# An antibody Fv against a Vibrio phage-associated protein

## The starting interface

The starting design is an antibody Fv that sits on a largely helical surface of its target, a phage-associated protein of the BcepMu gp16 family from Vibrio. All structures and effects on binding described here are computed, not measured.

Target sequence: MKKVTSPLSAEQFNALKSGFVKQGTSFSRWCLDHGLNRANTKSAILGSWNGPKACELRTEAVIASGIYNELI

Starting design: VH: EVQLVQSGAEVKKPGSSVKVSCKASGYTFTSYYMNWVRQAPGQGLEWMGEIYPSVGQAFYAQKFQGRVTITADKSTSTAYMELSSLRSEDTAVYYCARRAGRLLSQNRLLYWGQGTTVTVSS VL: DIQMTQSPSSLSASVGDRVTITCRISENIGDRLAWYQQKPGKAPKLLIYAADKLEDGVPSRFSGSGSGTDFTLTISSLQPEDFATYYCQHYELFPRTFGQGTKLEIK

Predicted complex (target, then binder):
Amino acid sequence: MKKVTSPLSAEQFNALKSGFVKQGTSFSRWCLDHGLNRANTKSAILGSWNGPKACELRTEAVIASGIYNELI
Amino acid sequence: EVQLVQSGAEVKKPGSSVKVSCKASGYTFTSYYMNWVRQAPGQGLEWMGEIYPSVGQAFYAQKFQGRVTITADKSTSTAYMELSSLRSEDTAVYYCARRAGRLLSQNRLLYWGQGTTVTVSS
Amino acid sequence: DIQMTQSPSSLSASVGDRVTITCRISENIGDRLAWYQQKPGKAPKLLIYAADKLEDGVPSRFSGSGSGTDFTLTISSLQPEDFATYYCQHYELFPRTFGQGTKLEIK
């Protein structure tokens, strides 16, 4: 498993959000269900926050959204 | 109560494939990674790979890349591990094991199946 | 690959002894290390996670310590039911491995 070390572009973040919608949920709902702060998670995905924990959280979101193979 | 019930023992010839099943109950199957771990007789534990069933994303240990396929059937809450091109060295007990939690930080293996013995002999 | 080495590979001890098993990891994994107990013919049982956190239902004589690359499992007063093989495992994203195991024999 490779970590998603690069921040997502706005287009890639839109693809991530669409991935959750295709599963019958949303990015916001996924964060809530997992005890994650939505704003903090978005910051990790887009790269406003990019430390090791941010890369992990970004990777979790990318895998859960179903777009991991497209990004890696 | 979380339960993982595996398919029965198998005897296989070299060069064939084996597919072991792991039926899960007592939790939301799609929300937790399922792992596969094997143990050859008298040897240690060896992680093979895992799957996130919600989207079907699998990850494999490098040693098994190209020979192992891990899948999940959401409708039956069942994970599968298929190992191809079997050799005598693949004789082992194969375990499924679920993560303790849903996040990557909760990746320890808390719930284990009973194990499936696969014997590869000519 | 991340290399994990347990020490010792085997040991014998008496009931009531304090037993220490170590796990050394080739890369810094923070605190993402678990300890498992396995008895013959049984699936492994999780004892410790996050290096030092005791899993529910595990006796308090078990404890873990360490971070980064060096980790320790301690049994403070060995009991007859502690006769087993013990494995460390890291659960960082890349790649997961188990230590080779430590067989604990009770004299």

Binder residues are marked HC (heavy chain) or LC (light chain) and are numbered sequentially along each chain, not by an antibody scheme.

In CDR-H2, HC Y52, V55, Q57 and F59 together cover target M1, Q23, I63, A64, G66 and Y68, with hydrogen bonds from HC S54 to target Q23 and from HC Q57 to target N69. In CDR-H3, HC R102, L103 and L104 reach target D33, H34, L36 and E60. LC L93 and F94 lie against the target's N-terminus. LC R32 forms a salt bridge with target E56, while LC E92 pairs with target K3 but also sits near the like charge of E56.

## Aromatic residues facing target M1, I63 and A64

The starting design serves as the first template, and on it HC Y33F reduces predicted binding. The tyrosine only grazes target I63, whereas the phenylalanine packs against it. However, HC Q57 loses its contact with target I63, and HC L103 leaves target L36. These losses may outweigh the local gain.

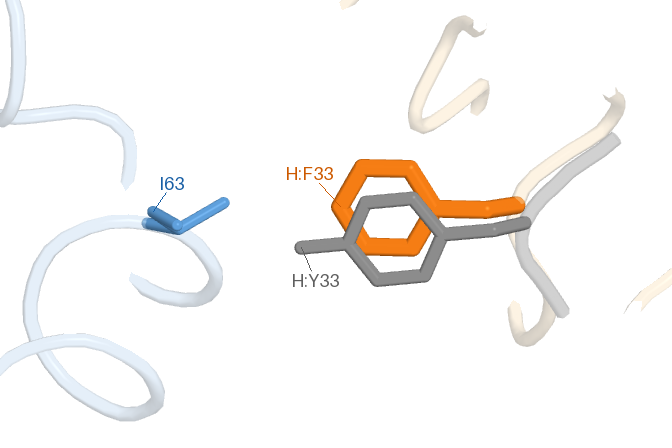
HC Y33F beside target I63, with the old side chain in gray, the new one in orange and the target residue in blue. The close-ups each come from a single predicted structure, whose polar contacts are dashed; the text follows the consensus of the predictions, so the two can differ.

LC F94K is strongly disfavored by the calculation. The phenylalanine rests on target M1, and with lysine in its place the Fv cannot be positioned reliably. A charged amine is probably a poor substitute for a ring against methionine, particularly with target K2 and K3 next along the chain.

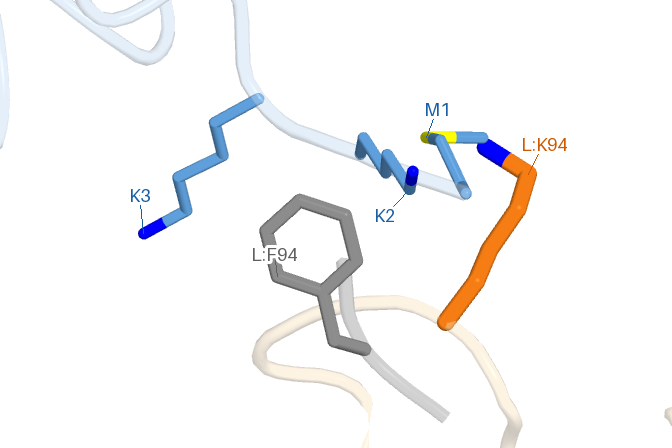
LC F94K with target M1, K2 and K3, the variant superimposed on the template's pose.

The HC Y33D variant comes out behind in the prediction. Where tyrosine brushes target I63, aspartate makes no lasting contact with the target. A short, charged side chain likely suits this nonpolar neighbor less well than a ring does.

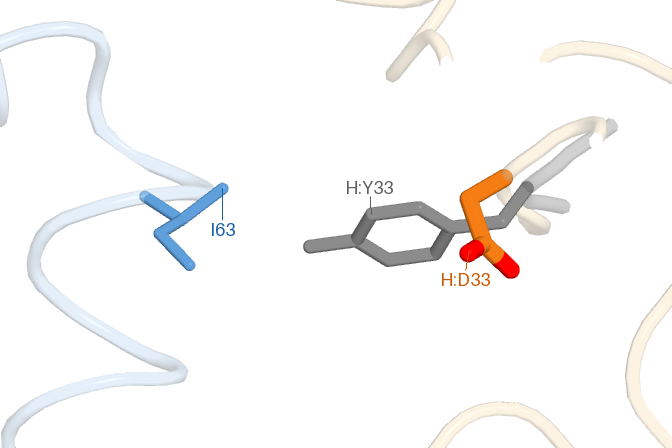
HC Y33D beside target I63.

With HC Y52S, predicted binding is reduced. The ring's packing on target A64 gives way to a marginal contact with target H34, and the Fv shifts. HC S31 and Q57 gain hydrogen bonds to the target backbone at D33 and I63, respectively. Meanwhile HC S54 loses its bond to target Q23, HC V55 leaves target G66, and HC Q57 leaves target I63. The tyrosine's bulk appears to help seat the whole of CDR-H2.

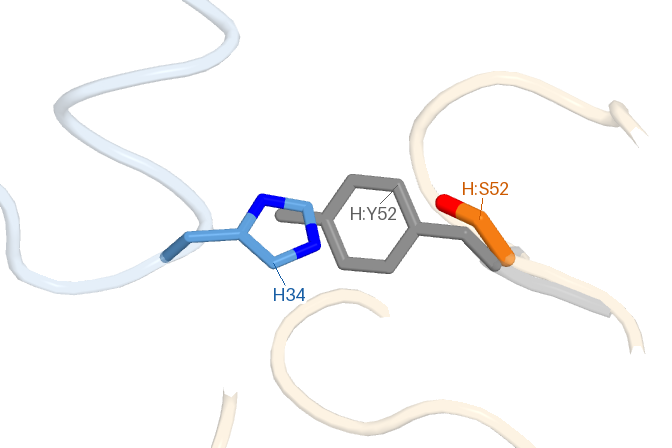
HC Y52S with target H34, the template superimposed on the variant's pose.

## Heavy-chain packing near target L36, E60 and Y68

HC L104R falls far behind the template in the prediction. The leucine lies against target E60, but the arginine variant yields no dependable model of the complex. Although target E56 and E60 might seem to invite a positive charge, arginine may be too long for the available space.

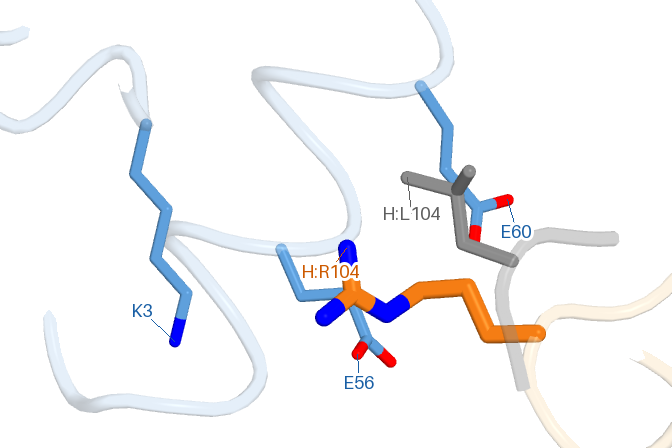
HC L104R with target K3, E56 and E60, the variant superimposed on the template's pose.

HC F59W greatly reduces predicted binding. Phenylalanine fits among target M1, I63 and Y68, a hydrophobic cluster formed by distant parts of the sequence. With tryptophan the binding mode becomes uncertain, which suggests that the cluster has little room for a larger ring system.

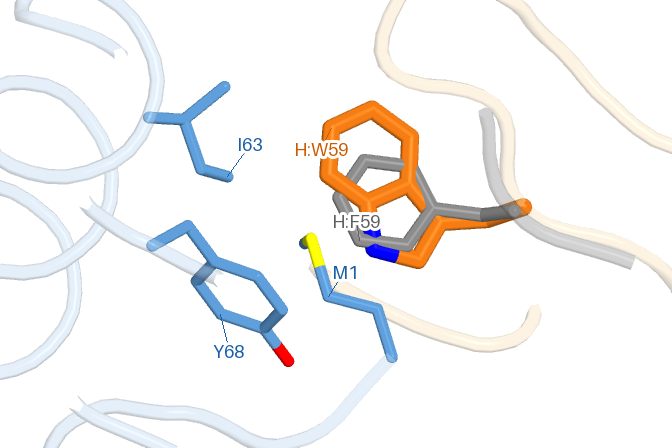
HC F59W among target M1, I63 and Y68.

The calculation heavily disfavors HC L103I. Leucine packs against target H34 and L36, while its isomer leaves the placement of the Fv in doubt. Since size and hydrophobicity hardly change, shape is the likely cause: isoleucine branches closer to the backbone and may fit the loop differently.

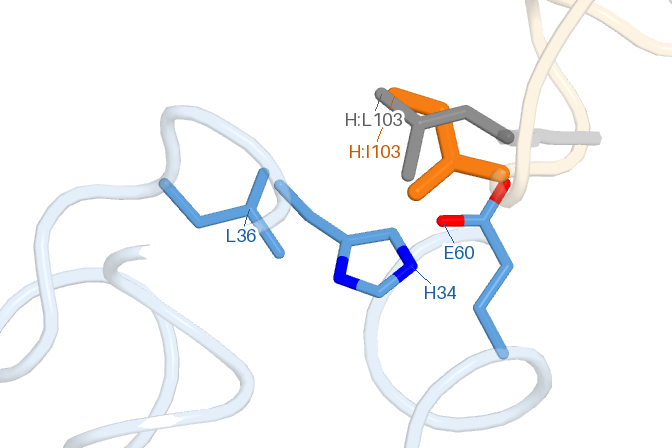
HC L103I with target H34, L36 and E60.

HC L104S improves predicted binding and is carried forward into the template. Leucine offers target E60 only nonpolar contact. Serine lies against both target E56 and E60, a helical turn apart, and hydrogen bonds to each, while its backbone also bonds to E60. A small hydrogen-bond donor seems to match these carboxylates better than either leucine or the much longer arginine.

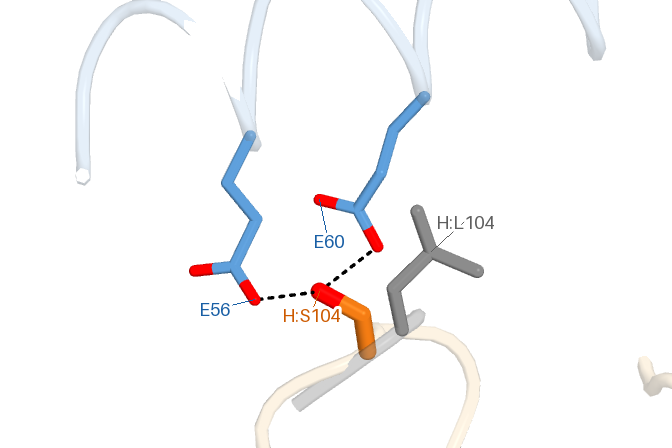
HC L104S with target E56 and E60.

## CDR-H2 at target Q23, G66 and N69

On the template containing HC S104, HC V55Y sharply reduces predicted binding. Valine sits against target Q23 and G66, and the tyrosine variant has no well-defined bound arrangement. Glycine allows a close approach to the target backbone, so a large ring plausibly crowds this spot.

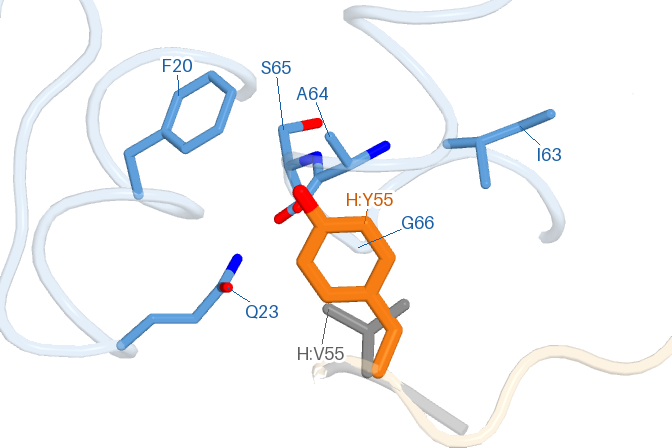
HC V55Y with target F20, Q23, I63, A64, S65 and G66, the variant superimposed on the template's pose.

HC Q57L comes out far behind in the prediction. Glutamine lies along target I63 and Y68 and hydrogen bonds to target N69. Leucine's side chain cannot form that bond, which may explain the result, although the modelled complex is too uncertain to show its contacts.

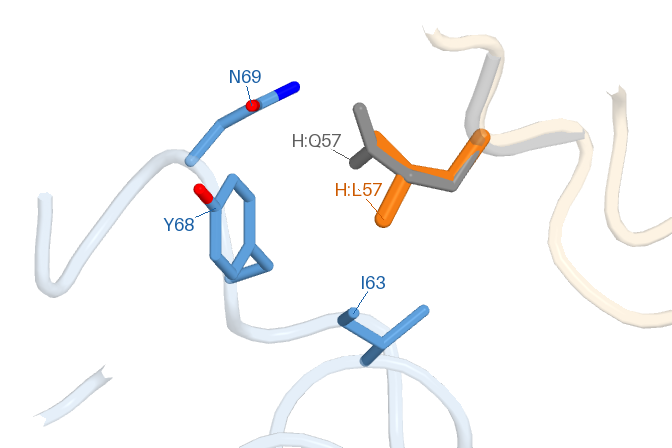
HC Q57L with target I63, Y68 and N69, the variant superimposed on the template's pose.

## CDR-H3 around target H34

When HC L103I is made alongside HC S104, predicted binding is greatly reduced. This time the contacts can be read: isoleucine keeps target H34 but loses L36, and elsewhere LC L93 gains contact with target T59. The result on both templates suggests that leucine's reach toward target L36 matters.

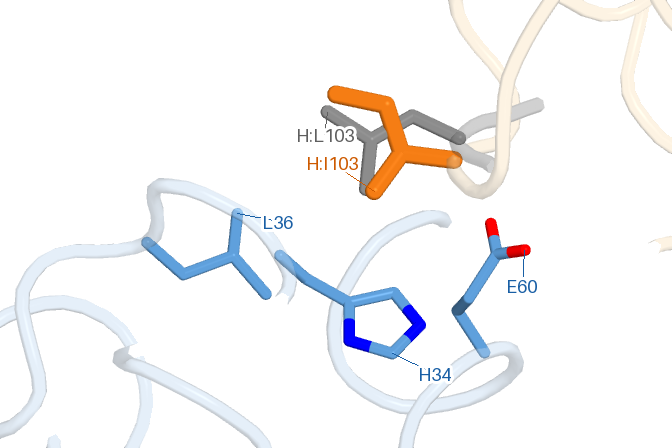
HC L103I shown with target H34, L36 and E60.

HC R102F is favored by the calculation and joins HC S104 in the template. The arginine hydrogen bonds to the backbone of target D33 and leans on H34. Phenylalanine gives up that bond but packs against target W30, H34, E60 and A64. The ring probably benefits from covering aromatic and aliphatic surface that the arginine leaves largely unused.

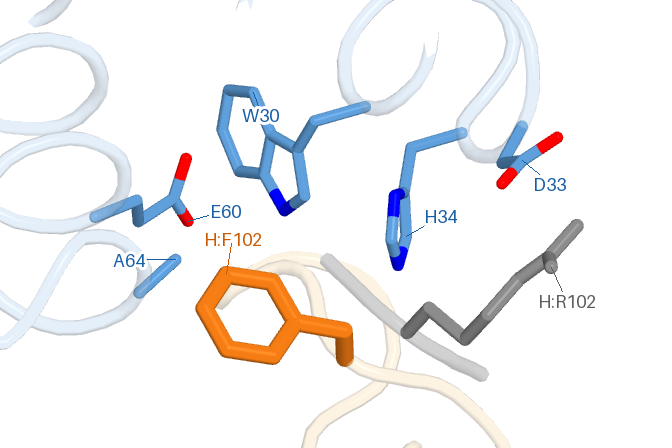
HC R102F with target W30, D33, H34, E60 and A64.

## The surface formed by target M1, I63 and Y68

Made on the template with HC F102 and S104, HC Y33F comes out ahead in the prediction and is retained. Both tyrosine and phenylalanine only skim target I63, so the direct contact does not explain the gain. HC Q57 again loses target I63, but now HC F102 picks it up, and HC L103 stays on target L36. The altered CDR-H3 may therefore account for the reversal from the starting design, though no variant separates the roles of its two mutations in this effect.

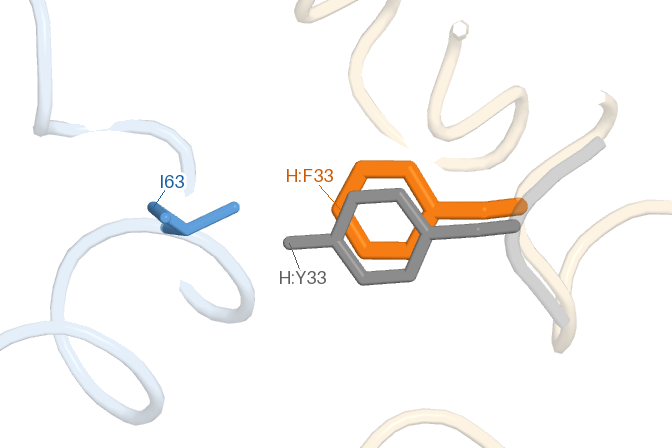
HC Y33F next to target I63.

Predicted binding is reduced by HC Q57Y. Glutamine contacts target Y68 and hydrogen bonds to N69. Tyrosine spreads over target I63, G66, Y68 and N69 and bonds to the backbone of G66 and Y68, so a broader footprint is not enough. As with leucine, the loss of the amide that bonds to target N69 is a possible cause.

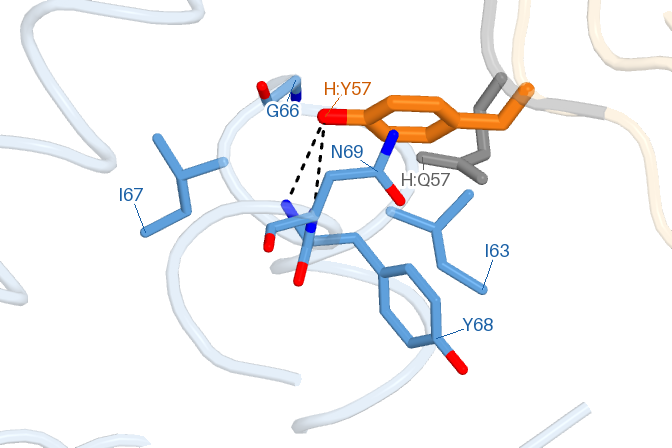
HC Q57Y with target I63, G66, I67, Y68 and N69.

LC F94Y leaves predicted binding essentially unchanged, and the template keeps phenylalanine. Either ring rests on target M1. Taken with the lysine variant, this suggests that the ring supplies the useful contact and the hydroxyl adds little.

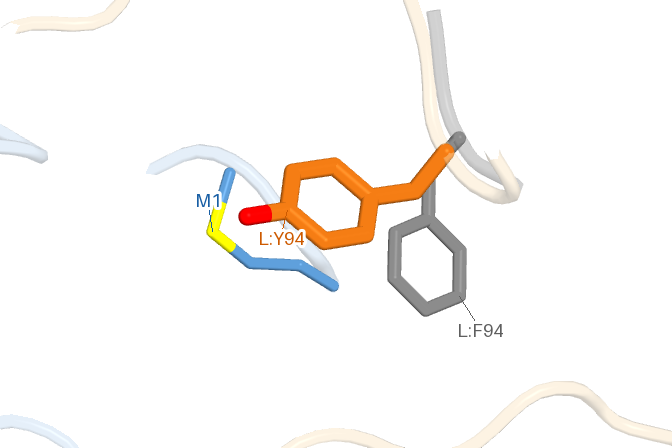
LC F94Y beside target M1.

## The interface as a whole

The best design combines HC Y33F, R102F and L104S. Its predicted binding is greatly improved over that of the starting design, and its interface is modelled with confidence.

Final design: VH: EVQLVQSGAEVKKPGSSVKVSCKASGYTFTSYFMNWVRQAPGQGLEWMGEIYPSVGQAFYAQKFQGRVTITADKSTSTAYMELSSLRSEDTAVYYCARRAGFLSSQNRLLYWGQGTTVTVSS VL: DIQMTQSPSSLSASVGDRVTITCRISENIGDRLAWYQQKPGKAPKLLIYAADKLEDGVPSRFSGSGSGTDFTLTISSLQPEDFATYYCQHYELFPRTFGQGTKLEIK

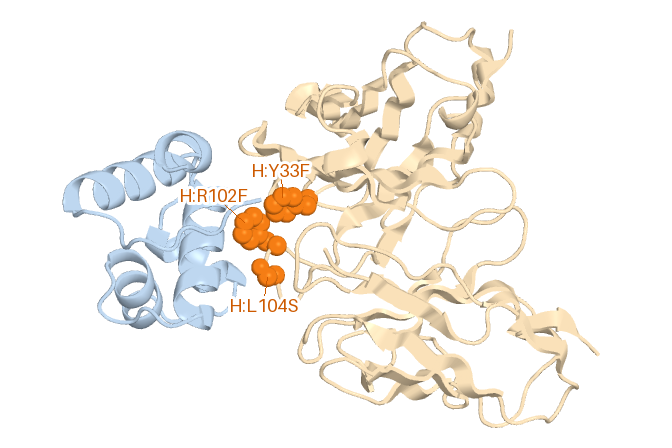
The final complex, with the target in pale blue, the binder in pale orange and the side chains changed by HC Y33F, R102F and L104S as orange spheres.

In CDR-H3, the predictions favor phenylalanine at HC 102 over target W30, H34, E60, I63 and A64, leucine at HC 103 reaching target L36, and a small hydrogen-bonding residue at HC 104 beside target E56 and E60. With that loop in place they prefer phenylalanine at HC 33, whereas with the starting loop they prefer tyrosine.

In CDR-H2 they favor the original side chains: a ring at HC 52 on target A64, a compact valine at HC 55 by target Q23 and G66, glutamine at HC 57 bonding to target N69, and phenylalanine at HC 59 among target M1, I63 and Y68. At LC 94, phenylalanine or tyrosine can cover target M1.

The calculations argue against added bulk at HC 55, 57 and 59, a small residue at HC 52, leucine at HC 57 and isoleucine at HC 103. They also disfavor each charge introduced: aspartate at HC 33, lysine at LC 94 and arginine at HC 104, even though that position faces acidic target residues.